# Redesigning an antibody Fv against a DUF4258 protein

The starting design is an antibody Fv whose heavy chain (HC) and light chain (LC) meet around a protruding loop of the target, a DUF4258 domain-containing protein from Chloroflexota. All structures and effects described here come from computation, not from laboratory measurement.

Target: MPYRVSNHAREEAQRRGIPMELIQQVMASPGQIVAAHRGRNAYQSKVEIDGALYLVRIIVELGDPTSIITVYRTSKIEKYWSSDE

Starting design: VH: QVQLKQSGAELMKPGASVKISCKATGYVSSYREYEWVKQRPGHGLEWIGEILPAFNAKNYNEKFKGKATLTADTSSNTAYMQLSSLTSEDSAVYYCARDDSKEDYDDDDDRIAFWGQGTSVTVSS VL: DIQLTQSPASLSASVGETVTITCRASGNVNKFLAWYQQKQGKSPQLLVYNTNDLEDGVPSRFSGSGSGTQYSLKINSLQPEDFGNYYCQHQGEVPLTFGGGTKLELK

Folding the sequences together gives this model.
Amino acid sequence: MPYRVSNHAREEAQRRGIPMELIQQVMASPGQIVAAHRGRNAYQSKVEIDGALYLVRIIVELGDPTSIITVYRTSKIEKYWSSDE
Amino acid sequence: QVQLKQSGAELMKPGASVKISCKATGYVSSYREYEWVKQRPGHGLEWIGEILPAFNAKNYNEKFKGKATLTADTSSNTAYMQLSSLTSEDSAVYYCARDDSKEDYDDDDDRIAFWGQGTSVTVSS
Amino acid sequence: DIQLTQSPASLSASVGETVTITCRASGNVNKFLAWYQQKQGKSPQLLVYNTNDLEDGVPSRFSGSGSGTQYSLKINSLQPEDFGNYYCQHQGEVPLTFGGGTKLELK
């Protein structure tokens, strides 16, 4: 699926130390796709970073093309990870 | 924490336009939305729309398209709402509000936690 | 657009009672639902977000629950300062909308 990366998402990825390669991997093969606020989707995967487990979440707005709005990582995996899917 | 201070009460004539300001102080991120809410007595709270300052990205309640125009100035940490073609139905208290940005990480917890004091707009003939 | 229907529109209760306010959505809001308290002449104050996350500084006698289209705010052991208006709000899609409000009056 084609997508664009917003300037905001680029800046946040850089600030948060999330390589563009990791964004590409998660977008290509997300562990889950779940609902986010404002009718957006979160493409998310569990990722080991420096020996610790994180959830990388990529917030997208579906469209033509789909846009990556922001990206972050969180240790609060249970908060966001759907256990039933 | 962010604090929001709105401009003062406005007494307006029908057909005029008014611009309400909402100045944010404290820890202020340009990557969190300003929300705008209308409250008339007996009508509860109505969401007008929001602006994401970093990208000038806006969402409007369809009811307020053409009535409200949202702008933001990131250099002054101030959001604005202009109301055009005022009628008596525009007489209300208008609030600005913001999502909280407490940490270096972004949670997708949309906490609209910080509210301005409100701006009373009265449209008279 | 998702409409929120709050009930009851008003209620009276005594100090020490437990009350529940409900919010029904016309479509799934995916637990992106918040509750606000508003005192006369004051700005709304956030109580609960994401269905059941309590805002800092809000007393633990407030709690939220629900999923899908059905949500509730529960206030245990009412105190005199709890009277006022209560609103639900969803953020499951654009536009964000509020419920019609519930006026809580202490007897």

Numbering runs sequentially along each chain rather than following an antibody scheme. Residues marked HC or LC belong to the binder, and all others to the target.

Arg38, in that loop, forms salt bridges with HC Glu35 and HC Glu50, while LC Phe32 covers the neighboring strand from Ala35 to His37. HC Tyr31 and HC Phe55 lie against the helix bearing His8, and the acidic CDR-H3 loop reaches Tyr72, Lys76 and Lys79.

## Round 1: HC Ala54Glu + HC Asp110Glu

HC Ala54, in CDR-H2, has no stable contact, and HC Asp110, in CDR-H3, rests against His37. The pair of mutations is predicted to strengthen binding and is kept.

HC Glu110 still meets His37 and adds a salt bridge to Arg38, as does the unchanged HC Glu33. HC Glu54 finds no steady partner yet. Glutamate's longer reach at HC 110 may explain the gain, although neither mutation is tested alone.

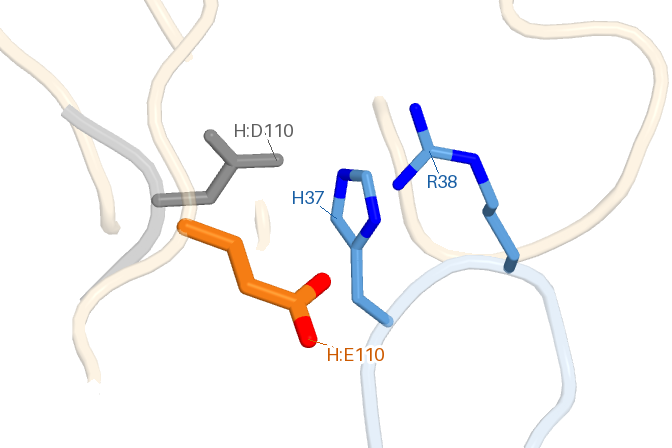
HC Asp110Glu beside His37 and Arg38, with the old side chain gray, the new one orange and target residues blue. These views use one predicted model apiece and draw its polar contacts as dashes; the text counts only contacts that most of the models share.

## Round 2: HC Tyr31Arg + HC Phe55Thr + HC Asp106Asn + LC Gln91Asn

HC Tyr31 leans on His8, HC Phe55 grazes Ser6 and Ile69, and HC Asp106 hydrogen-bonds to Thr74 and Ser75. LC Gln91 touches His37 and shares a backbone hydrogen bond with Arg38. Together, the replacements are predicted to weaken binding greatly and are discarded.

HC Arg31 pairs with Glu12 but sits near the like-charged Arg15. HC Asn106 shifts to Tyr72 and Tyr80, and HC Glu33 loses Arg38. Repulsion and the loss of two aromatic rings could both contribute.

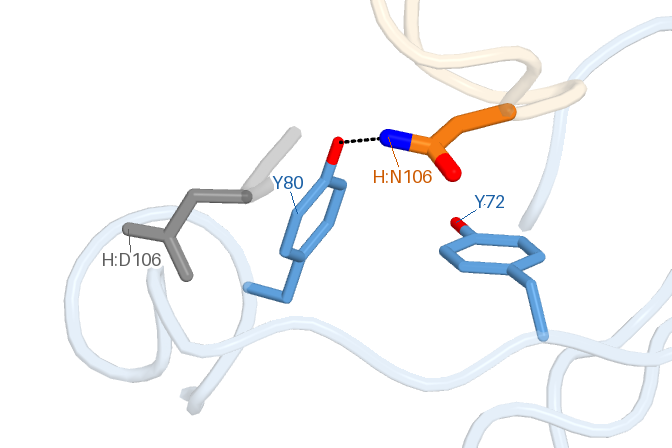
HC Asp106Asn near Tyr72 and Tyr80, with the old binder superimposed on the new pose.

## Round 3: HC Asp108Tyr

HC Asp108, in CDR-H3, lies against Tyr72. Tyrosine here is predicted to strengthen binding, and it joins the best design so far.

The ring contacts both Thr70 and Tyr72, probably covering this strand surface better than a small, charged group can. Nearby, HC Asp104 gains a salt bridge to Lys76, and HC Asp107 engages Arg16 and Tyr80.

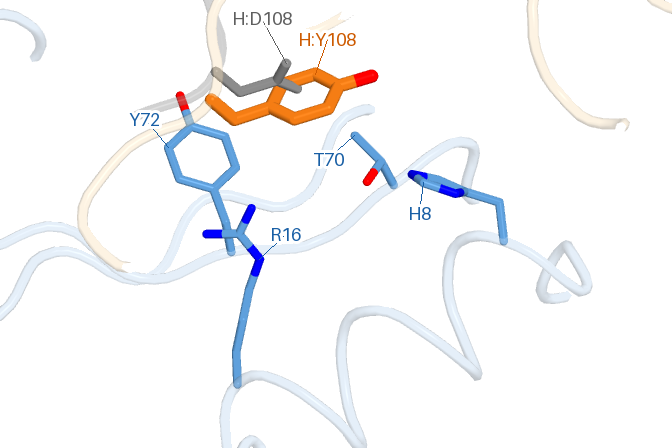
HC Asp108Tyr among His8, Arg16, Thr70 and Tyr72.

## Round 4: LC Gln91Asn

LC Gln91, in CDR-L3, contacts His37 and the Arg38 backbone. Shortening it is predicted to weaken binding, so glutamine stays.

Asparagine preserves both contacts, but LC Leu96 leaves Arg38 and HC Tyr105 loses a hydrogen bond to Arg73. The cost appears to be indirect.

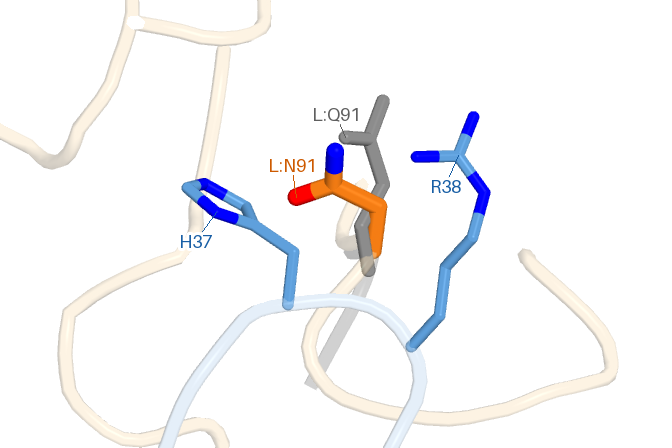
LC Gln91Asn next to His37 and Arg38.

## Round 5: HC Asp106Glu

HC Asp106 nestles against Thr74 and Ser75, hydrogen-bonding to both. The longer acid is predicted to weaken binding and is not retained.

Glutamate keeps the hydrogen bonds but loses the close packing, and the contacts that HC Asp104 and HC Asp107 gained in round 3 disappear. An extra methylene may unsettle the loop even though the charge is unchanged.

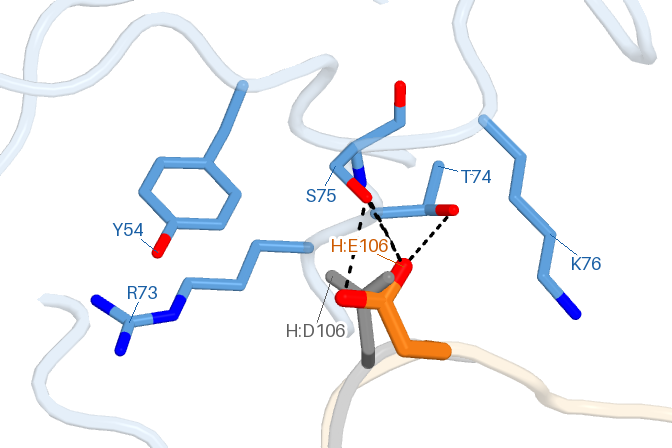
HC Asp106Glu with Tyr54 and the stretch from Arg73 to Lys76.

## Round 6: HC Glu54Thr + HC Asp99Ser + LC Asn30Tyr + LC Gln91Met

In the best design so far, HC Glu54 contacts Ser6 and hydrogen-bonds to the Asn7 backbone, and HC Asp99 forms a salt bridge with Arg38. LC Asn30 skims Ala35, while LC Gln91 meets His37 and Arg38. Weaker binding is predicted for this combination, which is dropped.

HC Thr54 loses its hold, and HC Ser99 offers Arg38 only a hydrogen bond. LC Met91 keeps the existing contacts, and LC Tyr30 settles on Ala35. The losses seem to outweigh that added packing.

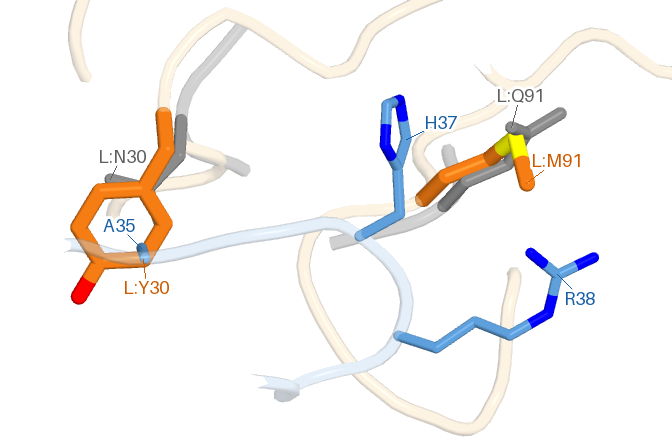
LC Gln91Met and LC Asn30Tyr near Ala35, His37 and Arg38.

## Round 7: HC Glu35Tyr + LC Asn30Trp

HC Glu35 pairs with Arg38, whereas LC Asn30 only brushes Ala35. The two aromatic substitutions are predicted to weaken binding severely, and both are abandoned.

The model cannot place the binder reliably, so new contacts cannot be read. Replacing an acidic partner of Arg38 with a bulky ring is a plausible cause, but the tryptophan may also matter.

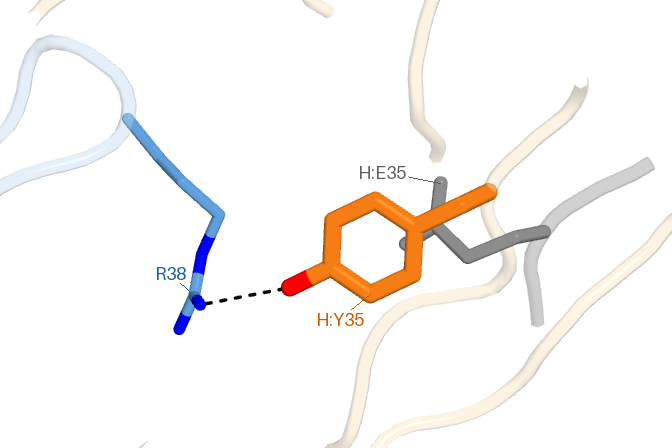
HC Glu35Tyr and Arg38.

## Round 8: HC Glu33Phe

HC Glu33, in CDR-H1, forms salt bridges with Arg38 and Arg40. Phenylalanine leaves predicted binding essentially unchanged and is not adopted.

The ring lies against Arg38, perhaps making up for the lost charge pairs. An arginine can be served by aromatic packing as well as by acids.

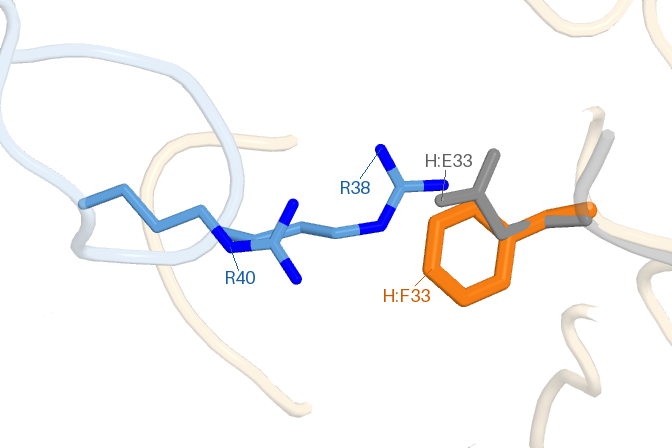
HC Glu33Phe beside Arg38 and Arg40, with the old binder overlaid on the new pose.

## Round 9: HC Glu50Tyr + HC Glu54His + LC Asn50Tyr

HC Glu50 pairs with Arg38, HC Glu54 holds Ser6 and Asn7, and LC Asn50 hydrogen-bonds to His37. This set is predicted to weaken binding, leaving the best design so far in place.

HC Tyr50 touches Arg38 without a salt bridge, HC His54 has no stable partner, and LC Tyr50 turns to Lys79. HC Asp106 also trades Thr74 for Arg73. Any of these shifts could be responsible.

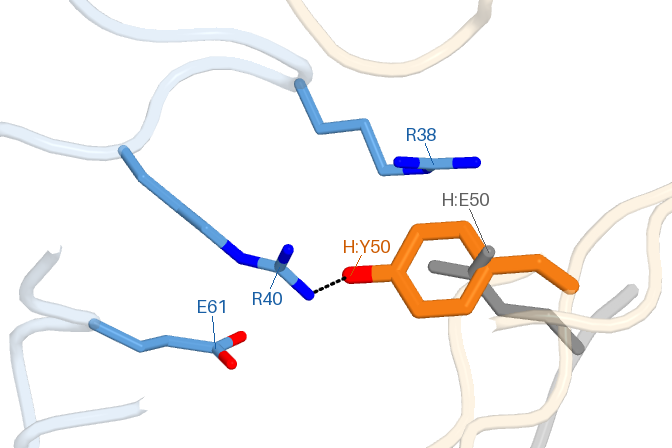
HC Glu50Tyr among Arg38, Arg40 and Glu61.

## Round 10: LC Phe32Ala

LC Phe32, in CDR-L1, spans Ala35, Ala36 and His37. Removing its ring is predicted to weaken binding sharply, so phenylalanine remains.

Alanine reaches only His37, and HC Glu33 and HC Glu50 no longer pack against Arg38. The broad ring probably both covers the strand and steadies the adjoining loop in its binding site.

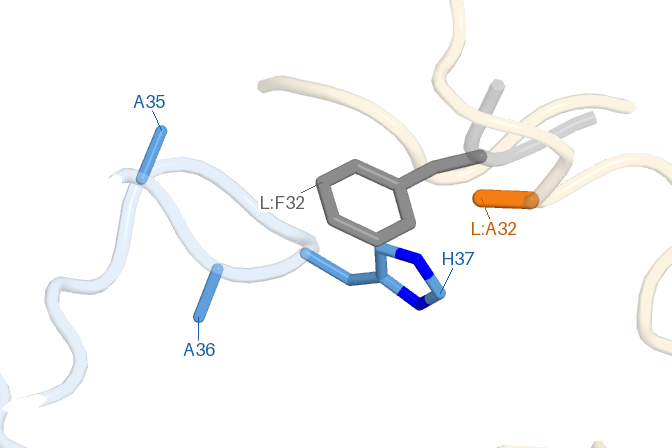
LC Phe32Ala facing Ala35, Ala36 and His37.

## Round 11: HC Asp99Val + HC Glu103Lys + LC Gly92Tyr

HC Asp99 pairs with Arg38, HC Glu103 has no lasting contact, and LC Gly92 shares a backbone hydrogen bond with Gly39. The trio is predicted to strengthen binding and is carried forward.

The LC Tyr92 backbone bonds to both Arg38 and Gly39, and HC Tyr108 gains a hydrogen bond to His8. HC Lys103 remains free. Both HC Val99 and HC Glu33 lack their former salt bridges to Arg38, suggesting that it can spare some acidic partners. No single mutation can be credited.

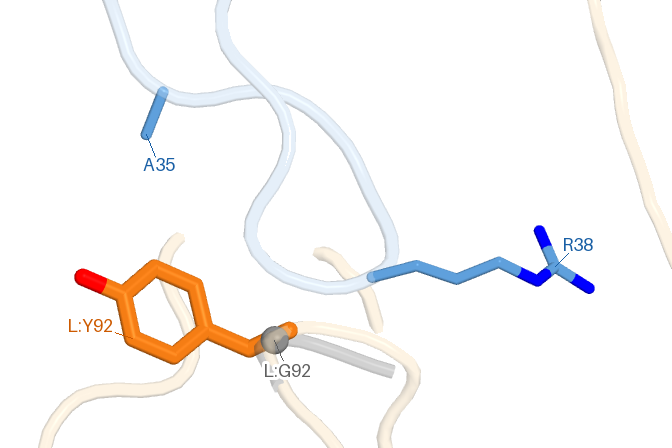
LC Gly92Tyr near Ala35 and Arg38.

## Round 12: HC Leu52Tyr + HC Ala57Ile + HC Ser101Met + LC Val94Leu

HC Leu52 lightly touches Arg40 and Ile69, and the other three residues make no consistent contact. Enlarging all four is predicted to strengthen binding, giving a new best design so far.

HC Tyr52 rests on Ile69, HC Ile57 on Glu61 and LC Leu94 on Arg38, while HC Met101 grazes His8. HC Glu33 regains its salt bridge to Arg38, and HC Tyr31 hydrogen-bonds to Arg38 and Arg40. The larger side chains probably fill gaps, though their separate contributions are unknown.

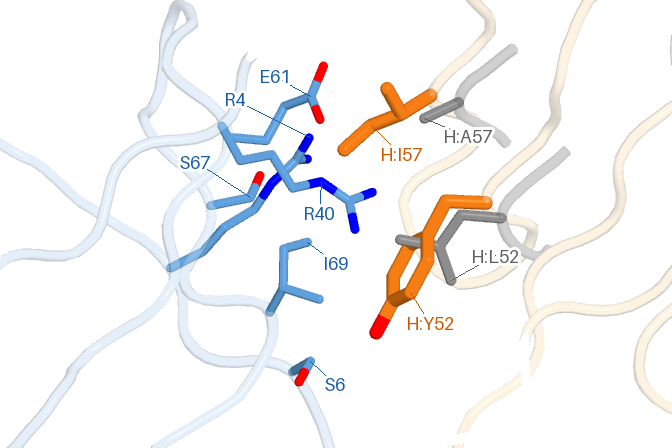
HC Leu52Tyr and HC Ala57Ile with Arg4, Ser6, Arg40, Glu61, Ser67 and Ile69.

## Round 13: HC Lys102Ser

HC Lys102, in CDR-H3, makes no steady contact. Serine is predicted neither to strengthen nor to weaken binding, and lysine stays.

Serine also finds no partner, which likely explains why size and charge matter little here.

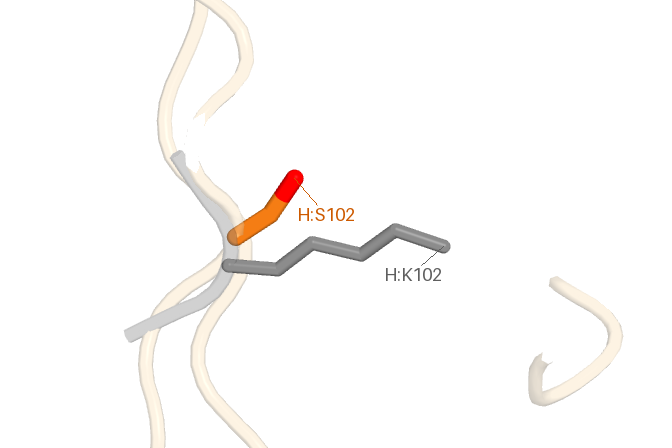
HC Lys102Ser, with no target residue close enough to show.

## Round 14: HC Glu54Asn

HC Glu54 lies along Ser6 and Asn7 and hydrogen-bonds to the Asn7 backbone. The change is predicted to weaken binding and is set aside.

Asparagine merely brushes His8, and HC Ser30 loses His8 and Glu11. Glutamate's length and charge probably suit the exposed backbone at the start of this helix, since threonine and histidine also lose that contact.

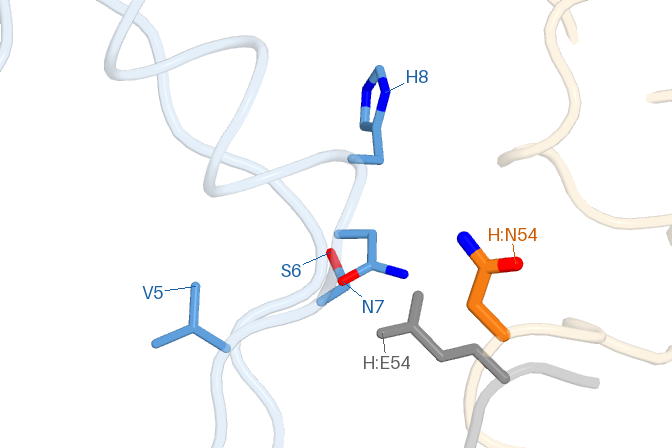
HC Glu54Asn beside Val5, Ser6, Asn7 and His8.

## Round 15: LC Val29Ile

LC Val29, in CDR-L1, has no stable contact with the target. Predicted binding is about the same with isoleucine, so valine is retained.

The added methyl group reaches no target residue and presumably leaves the interface undisturbed.

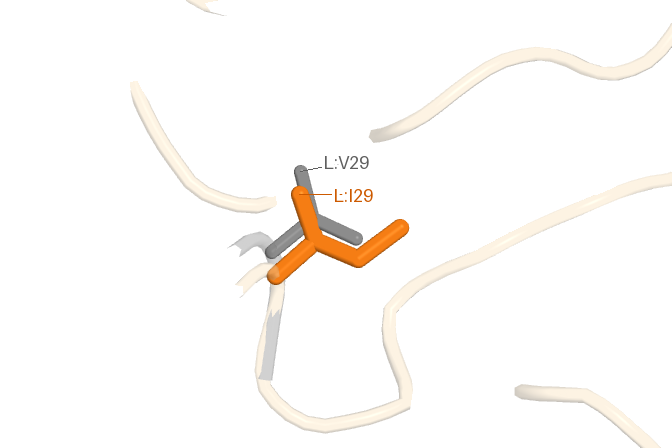
LC Val29Ile, with no target residue near enough to draw.

## The resulting design

The best design overall is that of round 12, which includes the mutations from rounds 1, 3 and 11. Its interface is modelled with confidence, and it is predicted to bind far more strongly than the starting design.

Final design: VH: QVQLKQSGAELMKPGASVKISCKATGYVSSYREYEWVKQRPGHGLEWIGEIYPEFNIKNYNEKFKGKATLTADTSSNTAYMQLSSLTSEDSAVYYCARVDMKKDYDDYDERIAFWGQGTSVTVSS VL: DIQLTQSPASLSASVGETVTITCRASGNVNKFLAWYQQKQGKSPQLLVYNTNDLEDGVPSRFSGSGSGTQYSLKINSLQPEDFGNYYCQHQYELPLTFGGGTKLELK

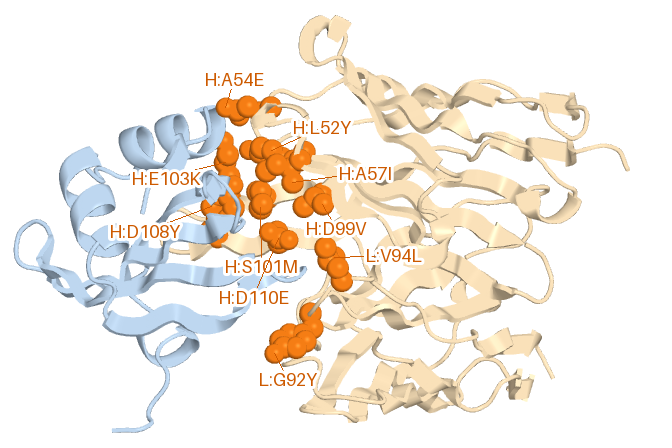
The final complex, with the target pale blue, the binder pale orange and side chains that differ from the start as orange spheres.

## What this target wants from a binder

The predictions favor surrounding Arg38 with a mixture of acids and nonpolar groups: glutamates at HC 35, 50 and 110, leucines at LC 94 and 96, and backbone hydrogen bonds from LC 91 and 92. Not every salt bridge is needed, since HC 33 tolerates phenylalanine and HC 99 accepts valine alongside other mutations.

They also favor aromatic cover on the target's strands, most clearly LC Phe32 over Ala35 to His37 and HC Tyr108 over Thr70 and Tyr72. HC Tyr31, HC Tyr52 and HC Phe55 extend that cover, though none is tested alone. Polar sites prefer an exact fit, with glutamate at HC 54, aspartate at HC 106 and glutamine at LC 91, while HC Asp107 and HC Asp109 meet the lysines near Tyr80.

The models argue against shrinking LC Phe32 or assuming that swaps among aspartate, glutamate, asparagine and glutamine are harmless. Evidence from combined mutations also cautions against tyrosine at HC 35 or 50 and a positive charge near Arg15. Changes at HC 102 and LC 29, away from the target, offer little predicted benefit.